User: An arginine on a target loop stands out at this site, where several residues of a nanobody meet it. The target is an FHA domain-containing protein from Microbacteriaceae.

Target: MTVSTPRRYHRVGVGAAAIVLDTPVIVGRRPSAPRVVTGPEPRLVAVPSRNKEVSGSHVEIRQDGSAVVVTDLRSTNGTRVTIPGRLPVALRQGESIVVLAGTIVDIGDGNHLEILPLTRIIPQEESPL

Starting nanobody: QVQLQESGGGLVQAGGSLRLSCAASGRTFSDYAMGWFRQAPGKEREFVAAVDRDDGVTYNADSVKGRFTISRDNAKNTVSLQMNSLKPEDTAVYYCAAGEYMLLNSEGWLYWGQGTQVTVSS

A model of the two together, with the target as the first chain:
Amino acid sequence: MTVSTPRRYHRVGVGAAAIVLDTPVIVGRRPSAPRVVTGPEPRLVAVPSRNKEVSGSHVEIRQDGSAVVVTDLRSTNGTRVTIPGRLPVALRQGESIVVLAGTIVDIGDGNHLEILPLTRIIPQEESPL
Amino acid sequence: QVQLQESGGGLVQAGGSLRLSCAASGRTFSDYAMGWFRQAPGKEREFVAAVDRDDGVTYNADSVKGRFTISRDNAKNTVSLQMNSLKPEDTAVYYCAAGEYMLLNSEGWLYWGQGTQVTVSS
Repeated sequence: MTVSTPRRYHRVGVGAAAIVLDTPVIVGRRPSAPRVVTGPEPRLVAVPSRNKEVSGSHVEIRQDGSAVVVTDLRSTNGTRVTIPGRLPVALRQGESIVVLAGTIVDIGDGNHLEILPLTRIIPQEESPL
Repeated sequence: QVQLQESGGGLVQAGGSLRLSCAASGRTFSDYAMGWFRQAPGKEREFVAAVDRDDGVTYNADSVKGRFTISRDNAKNTVSLQMNSLKPEDTAVYYCAAGEYMLLNSEGWLYWGQGTQVTVSS
């Protein structure tokens, strides 16, 4: 490998933000890093939860190769996943699922996370265009 | 209703290779995600690899990444697991599964084969 190649990443939409999945993302009411981190340090994203339906650390979203994996972090009220063209599925506590772009992840209190399409992320030293 | 039958298991020395096959019959095969799970004695059934419907995305458990390759042939209604660089820890009964989702836990998969034994000797 001679030259830095643009890497392809999904983003996850959380509220008005689109967060690149170059690291795992933990979403919750007051998320915290896991005690043991075996890869890149996760990005922690807090969301509003007026009725406390969202657990402190509710869901992890990560990219592994080109695949996006959603893991329920043993939430109290559950994680619901709707893959385009398929019926909604409720994840069991601690369960993981591979999903596609366009997937909606519902963690409660109106918080719907969207898995955005794979796109090229241009590193700083890549040529402009 | 989908019926699944695994084949290709057996005894192999560590470092060797084996190819498992799973033949599906019944309803349209291409509408299902297909997966392989394994169960060693005294352990719970664990995820090995899966491929989504319609030649979709593949995903491998960390313990087999780089060594096992899942593939499907929708024309022949088969899913295969090429297992290279086998280790004694890979010894288990291997099960083929079909479902609507690529769940990394065995619950929620709809149809299961009877299993095929893989034994890796040192």

How do they fit together?

Reply: That arginine is Arg86, numbering each chain sequentially rather than by an antibody scheme. The binder's CDR2 and CDR3 loops both reach it, and CDR3 also pairs its backbone with target Ser96 and Val98. All structures and effects here are computed, not measured.

User: The starting nanobody is our template. Its Glu107 rests against target Arg92. What does E107Y do?

Reply: The predicted effect is neutral, so the template stays. Tyrosine lies against the same arginine, suggesting that the acid is dispensable.

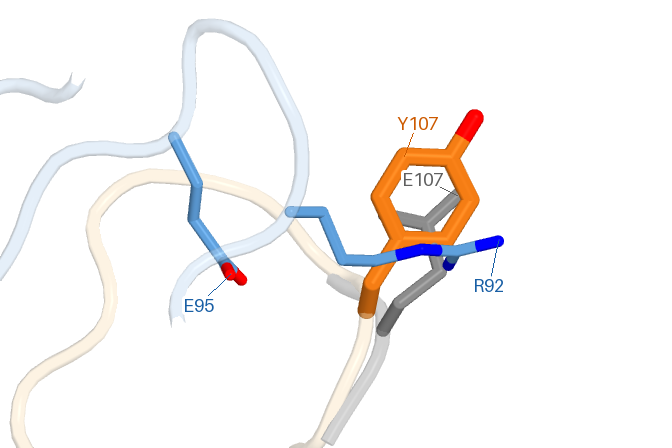
E107Y near target Arg92 and Glu95, with the old side chain gray, the new one orange and target residues blue. In every panel, a dashed line is a polar contact in that particular model; a bond that most other predictions lack is treated as absent in the text.

User: Binder Tyr59 hydrogen-bonds to target Arg62 and Asp64 and packs against Asp64, Val69 and Val98. What about Y59S?

Reply: It has a negative predicted effect. Serine only grazes target Asp64 and Val98, probably being too small to cover this patch. Binder Glu107 gains a salt bridge to target Arg92, without making up the loss.

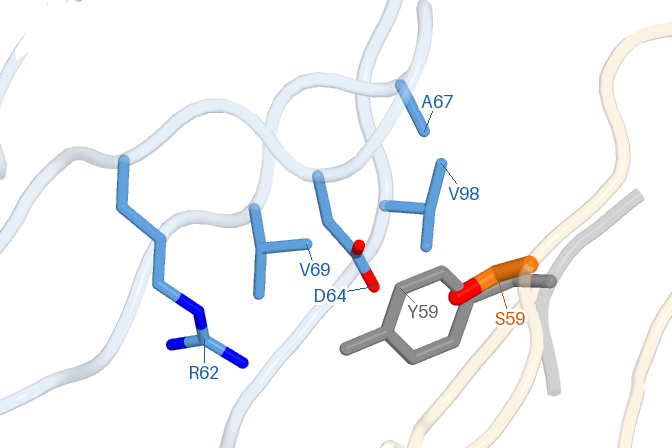
Y59S beside target Arg62, Asp64, Val69 and Val98.

User: In CDR3, Asn105 leans on target Glu95. How does N105S fare?

Reply: The predicted effect is positive, and this variant becomes the template. Serine hydrogen-bonds to Glu95, so its short hydroxyl side chain seems better placed for that carboxylate.

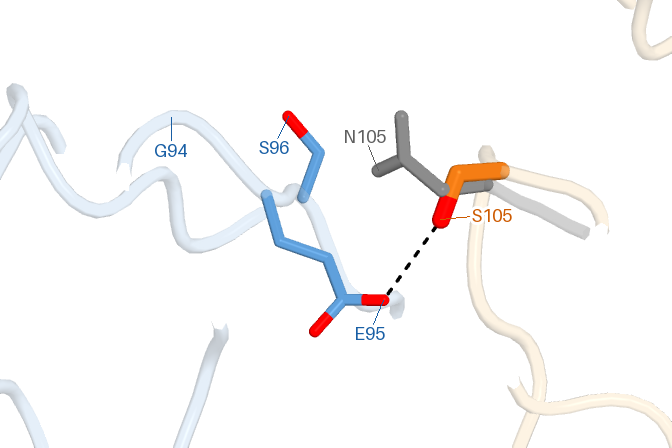
N105S with target Gly94, Glu95 and Ser96.

User: Binder Thr58 brushes target Ala67, and Glu107 meets target Arg92. What if T58S and E107G come together?

Reply: Their predicted effect is neutral, and neither is kept. Serine retains the faint contact, while glycine hardly reaches Arg92, whose packing apparently contributes little.

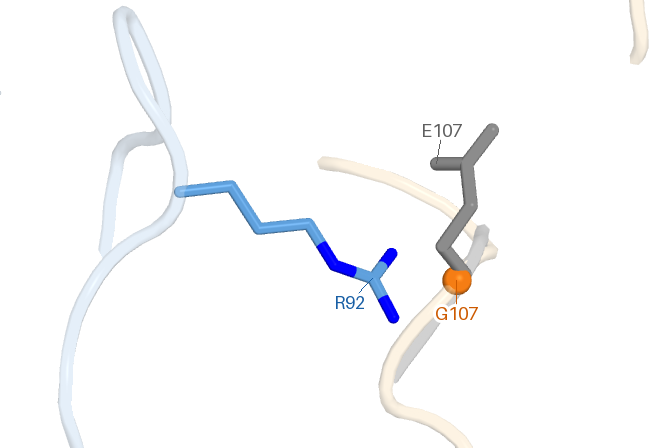
E107G beside target Arg92.

User: Binder Asp55 has no stable contact, while Leu104 packs and pairs backbones with target Ser96. What about D55P with L104D?

Reply: The predicted effect is strongly negative, and no reliable pose emerges. Proline may distort CDR2, or aspartate may be costly to bury against the target strand; the two cannot be separated.

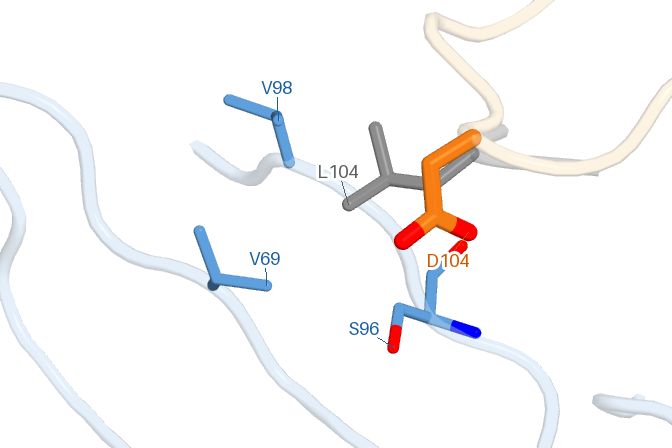
L104D laid onto the earlier design's pose, near target Val69, Ser96 and Val98.

User: E107K reverses the charge of the glutamate lying against target Arg92. What follows?

Reply: A neutral predicted effect leaves the template as it is. Lysine still touches the arginine, so charge seems unimportant here.

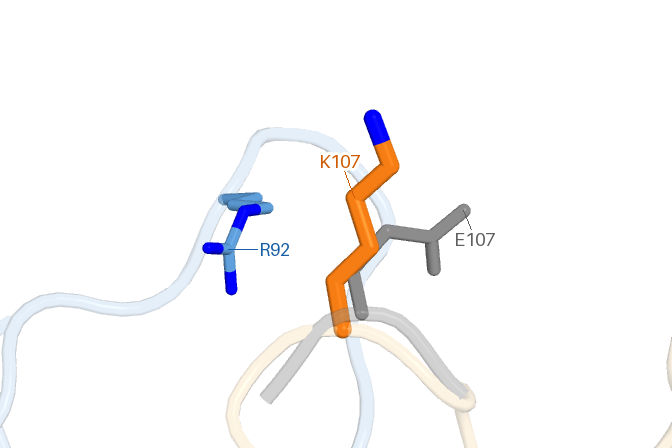
E107K next to target Arg92.

User: In CDR2, Asp52 forms a salt bridge with target Arg86. What does D52S do?

Reply: Its predicted effect is negative. Serine makes no lasting contact, and binder Tyr59 loses its hydrogen bond to target Asp64, although binder Glu107 bridges to target Arg92. Losing the charge partner for Arg86 is the likely cost.

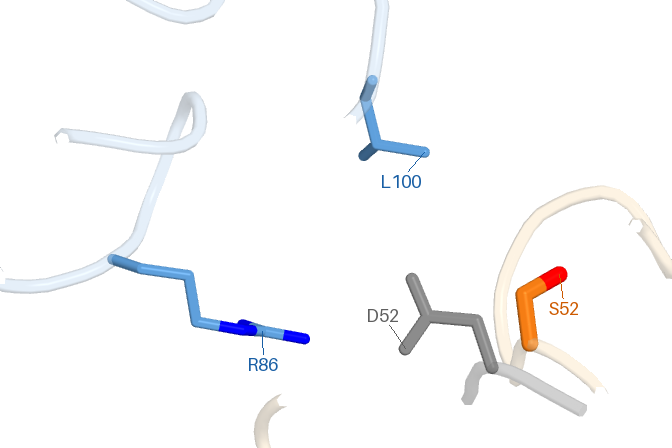
D52S near target Arg86 and Leu100.

User: Y59A replaces the ring spanning target Arg62, Asp64, Val69 and Val98, and E107Q the acid beside target Arg92. How does the pair do?

Reply: The predicted effect is large and negative. Alanine merely skims Val98, while glutamine stays against Arg92. The earlier single changes point to the missing ring as the probable cause.

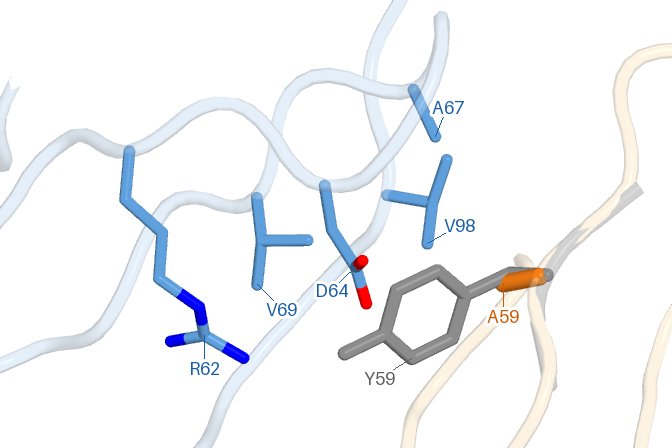
Y59A facing target Arg62, Asp64, Val69 and Val98.

User: Binder Glu107 touches target Arg92, whereas Leu110 in CDR3 has no consistent contact. What about E107G with L110D?

Reply: Together they have a positive predicted effect, and both join N105S in the template. Glycine scarcely meets Arg92 and aspartate finds no steady partner, so contacts do not explain the gain. Neither change is tested alone.

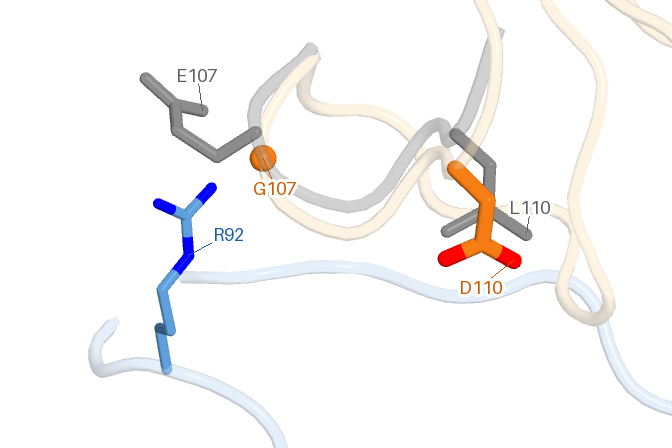
E107G and L110D with target Arg92.

User: D52N alters the acid paired with target Arg86, and Y59R the tyrosine bonded to target Arg62 and Asp64. What is their joint effect?

Reply: Strongly negative, by prediction. The new arginine bridges to Asp64, while asparagine only brushes target Val98 and Leu100. Binder Asp54 takes over the Arg86 bridge and meets Leu100, and binder Tyr101 reaches target Ile83. These new contacts apparently cannot replace the original arrangement.

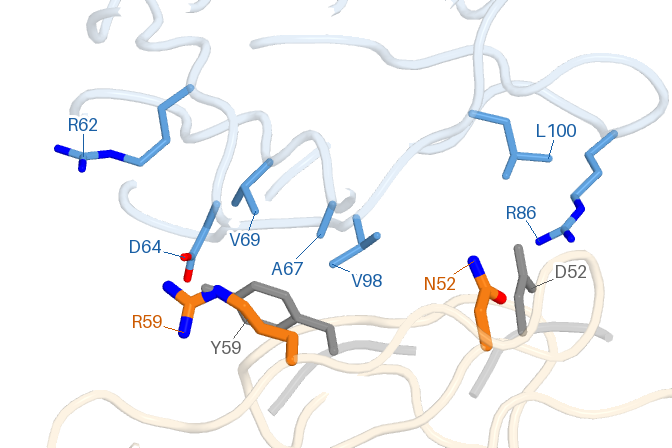
Y59R and D52N among target Asp64, Arg86, Val98 and Leu100.

User: And D52A alone, at the aspartate that bridges to target Arg86?

Reply: The predicted effect is sharply negative. Alanine has no stable contact, and binder Tyr59 again loses its bond to target Asp64. The aspartate may both hold Arg86 and help position CDR2.

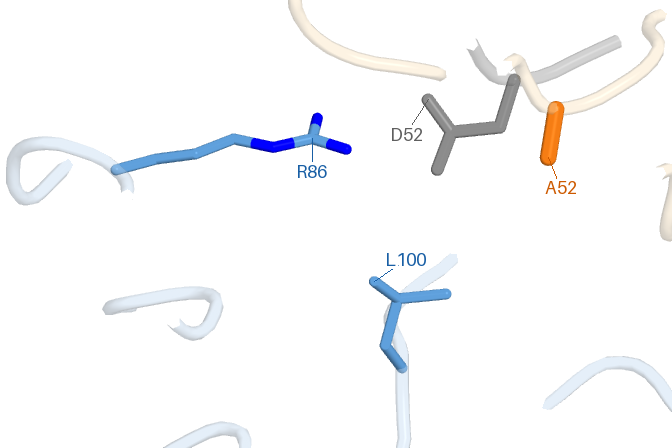
D52A beside target Arg86 and Leu100.

User: Binder Arg53 lies against target Arg86 despite their like charges. What does R53G do?

Reply: It has a large negative predicted effect. Glycine loses the contact, and the bond from binder Tyr59 to target Asp64 disappears. Arginine packing may outweigh the repulsion, or glycine may loosen the loop.

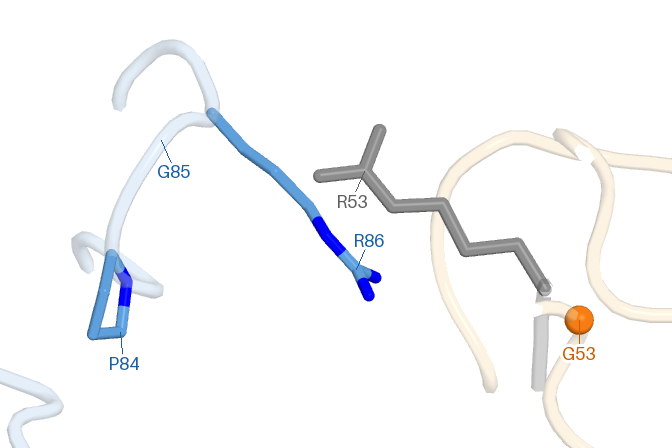
R53G near target Pro84, Gly85 and Arg86.

User: What about D52I with L104I, replacing the salt-bridge partner of target Arg86 and the backbone partner of target Ser96?

Reply: The predicted effect is heavily negative. Binder Ile104 keeps its Ser96 contacts and adds target Val98, while Ile52 meets target Leu100. Arg86 bonds to the backbone of binder Asp31 and trades its backbone bond with binder Glu100 for a salt bridge. Binder Tyr101 gains target Ile83, but Tyr59 loses its bond to target Asp64. Removing Asp52 is a plausible cause, though not isolated here.

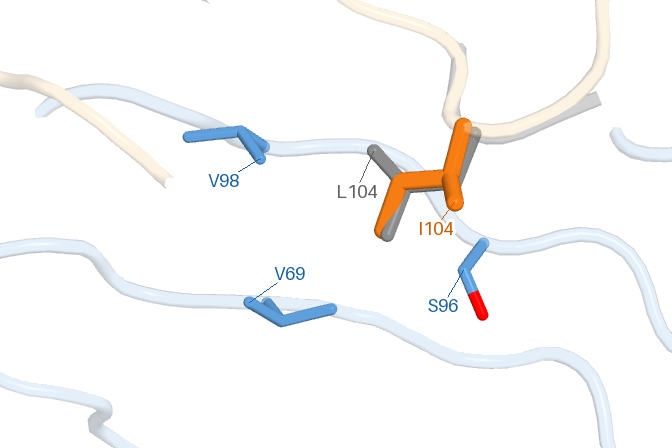
L104I with target Val69, Ser96 and Val98.

User: Binder Tyr101 sits against target Arg86, Val89 and Ile97 and hydrogen-bonds to the Leu87 backbone. How does Y101F fare?

Reply: The effect is predicted to be neutral, so tyrosine stays. Phenylalanine loses the hydrogen bond but keeps the packing and adds target Ile83, suggesting that the ring does most of the work.

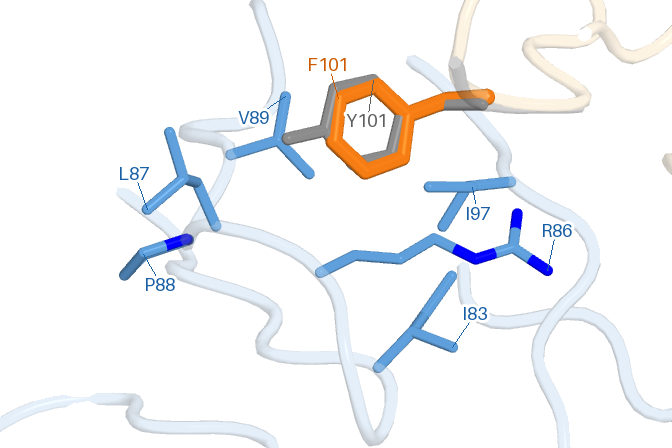
Y101F among target Ile83, Arg86, Leu87, Val89 and Ile97.

User: Binder Leu103 lies over target Glu95 and Ile97. What about L103D?

Reply: Here the predicted effect is negative. Aspartate touches both but probably repels Glu95. Binder Ser105 also loses its bond to that glutamate, and binder Tyr101 its packing against Ile97.

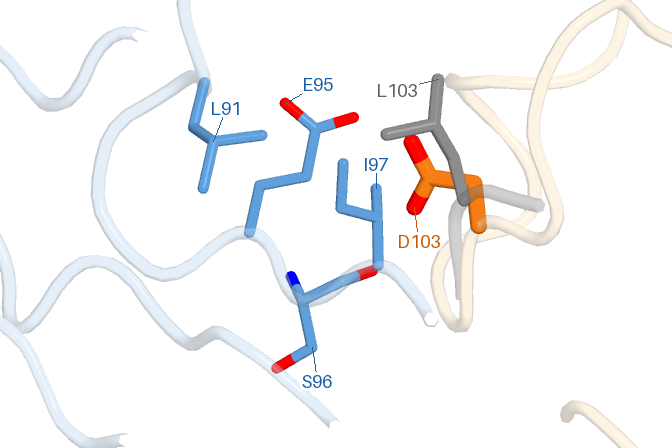
L103D beside target Glu95 and Ile97.

User: What if D52F accompanies Y59R, replacing the partners of target Arg86 and of target Arg62 and Asp64?

Reply: The predicted effect is very negative, with no trustworthy pose to inspect. Losing both the acid and the tyrosine probably disrupts how CDR2 sits.

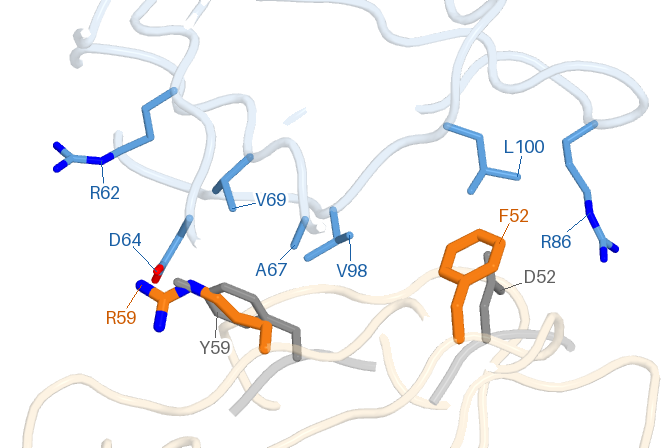
Y59R and D52F near target Arg62, Asp64 and Arg86.

User: Binder Arg53 touches target Arg86, while Met102 packs and pairs backbones with target Val98. What do R53D and M102L do?

Reply: They have a strongly negative predicted effect. Yet aspartate forms a salt bridge with Arg86, and leucine keeps the Val98 interactions. The contacts leave the loss unexplained, and either change could be responsible.

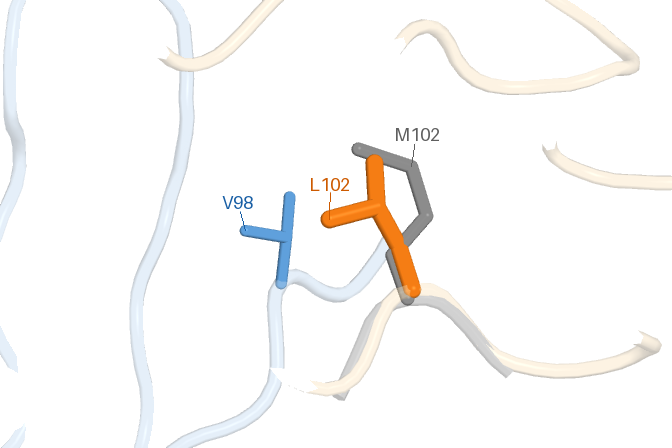
M102L against target Val98.

User: Binder Tyr59 hydrogen-bonds to target Arg62 and Asp64, and Glu100 meets target Arg86 through packing and a backbone bond. What about Y59F with E100R?

Reply: Their predicted effect is neutral, and the template stands. Phenylalanine loses the hydrogen bonds but covers target Asp64, Ala67, Val69 and Val98, while arginine keeps the backbone bond. The ring probably matters more than its hydroxyl, unless the changes offset each other.

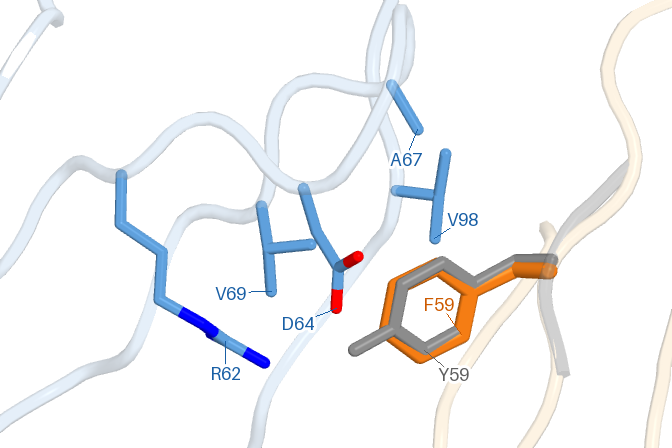
Y59F beside target Asp64, Ala67, Val69 and Val98.

User: Which design comes out best overall?

Reply: The template carrying N105S, E107G and L110D. Relative to the start, the predicted effect is strongly positive, and the interface is modelled with confidence.

Final nanobody: QVQLQESGGGLVQAGGSLRLSCAASGRTFSDYAMGWFRQAPGKEREFVAAVDRDDGVTYNADSVKGRFTISRDNAKNTVSLQMNSLKPEDTAVYYCAAGEYMLLSSGGWDYWGQGTQVTVSS

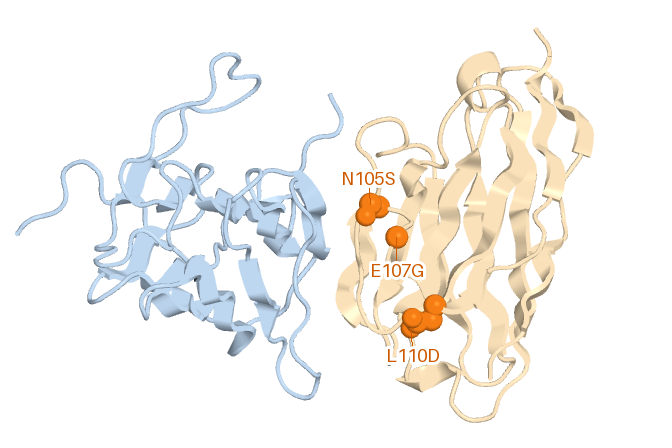
The final complex, with the target pale blue, the binder pale orange and the changes N105S, E107G and L110D as orange spheres.

User: What does this target want from a binder?

Reply: Around target Arg86, the predictions favor keeping binder Asp52 for its salt bridge and Arg53 despite its like charge. They favor aromatic rings at binder position 59, over target Val69 and Val98, and at 101, against target Val89 and Ile97.

Along the target strand from Glu95 to Val98, they favor the binder's hydrophobic Met102, Leu103 and Leu104 with backbone pairing intact, followed by a small hydrogen-bond donor, Ser105. Binder position 107 tolerates varied side chains, and glycine there is favored together with Asp110.

The changes to avoid in the binder, by these predictions, are removing the acid at 52, losing the ring at 59, reducing 53 to glycine and putting an acid into the hydrophobic stretch of CDR3.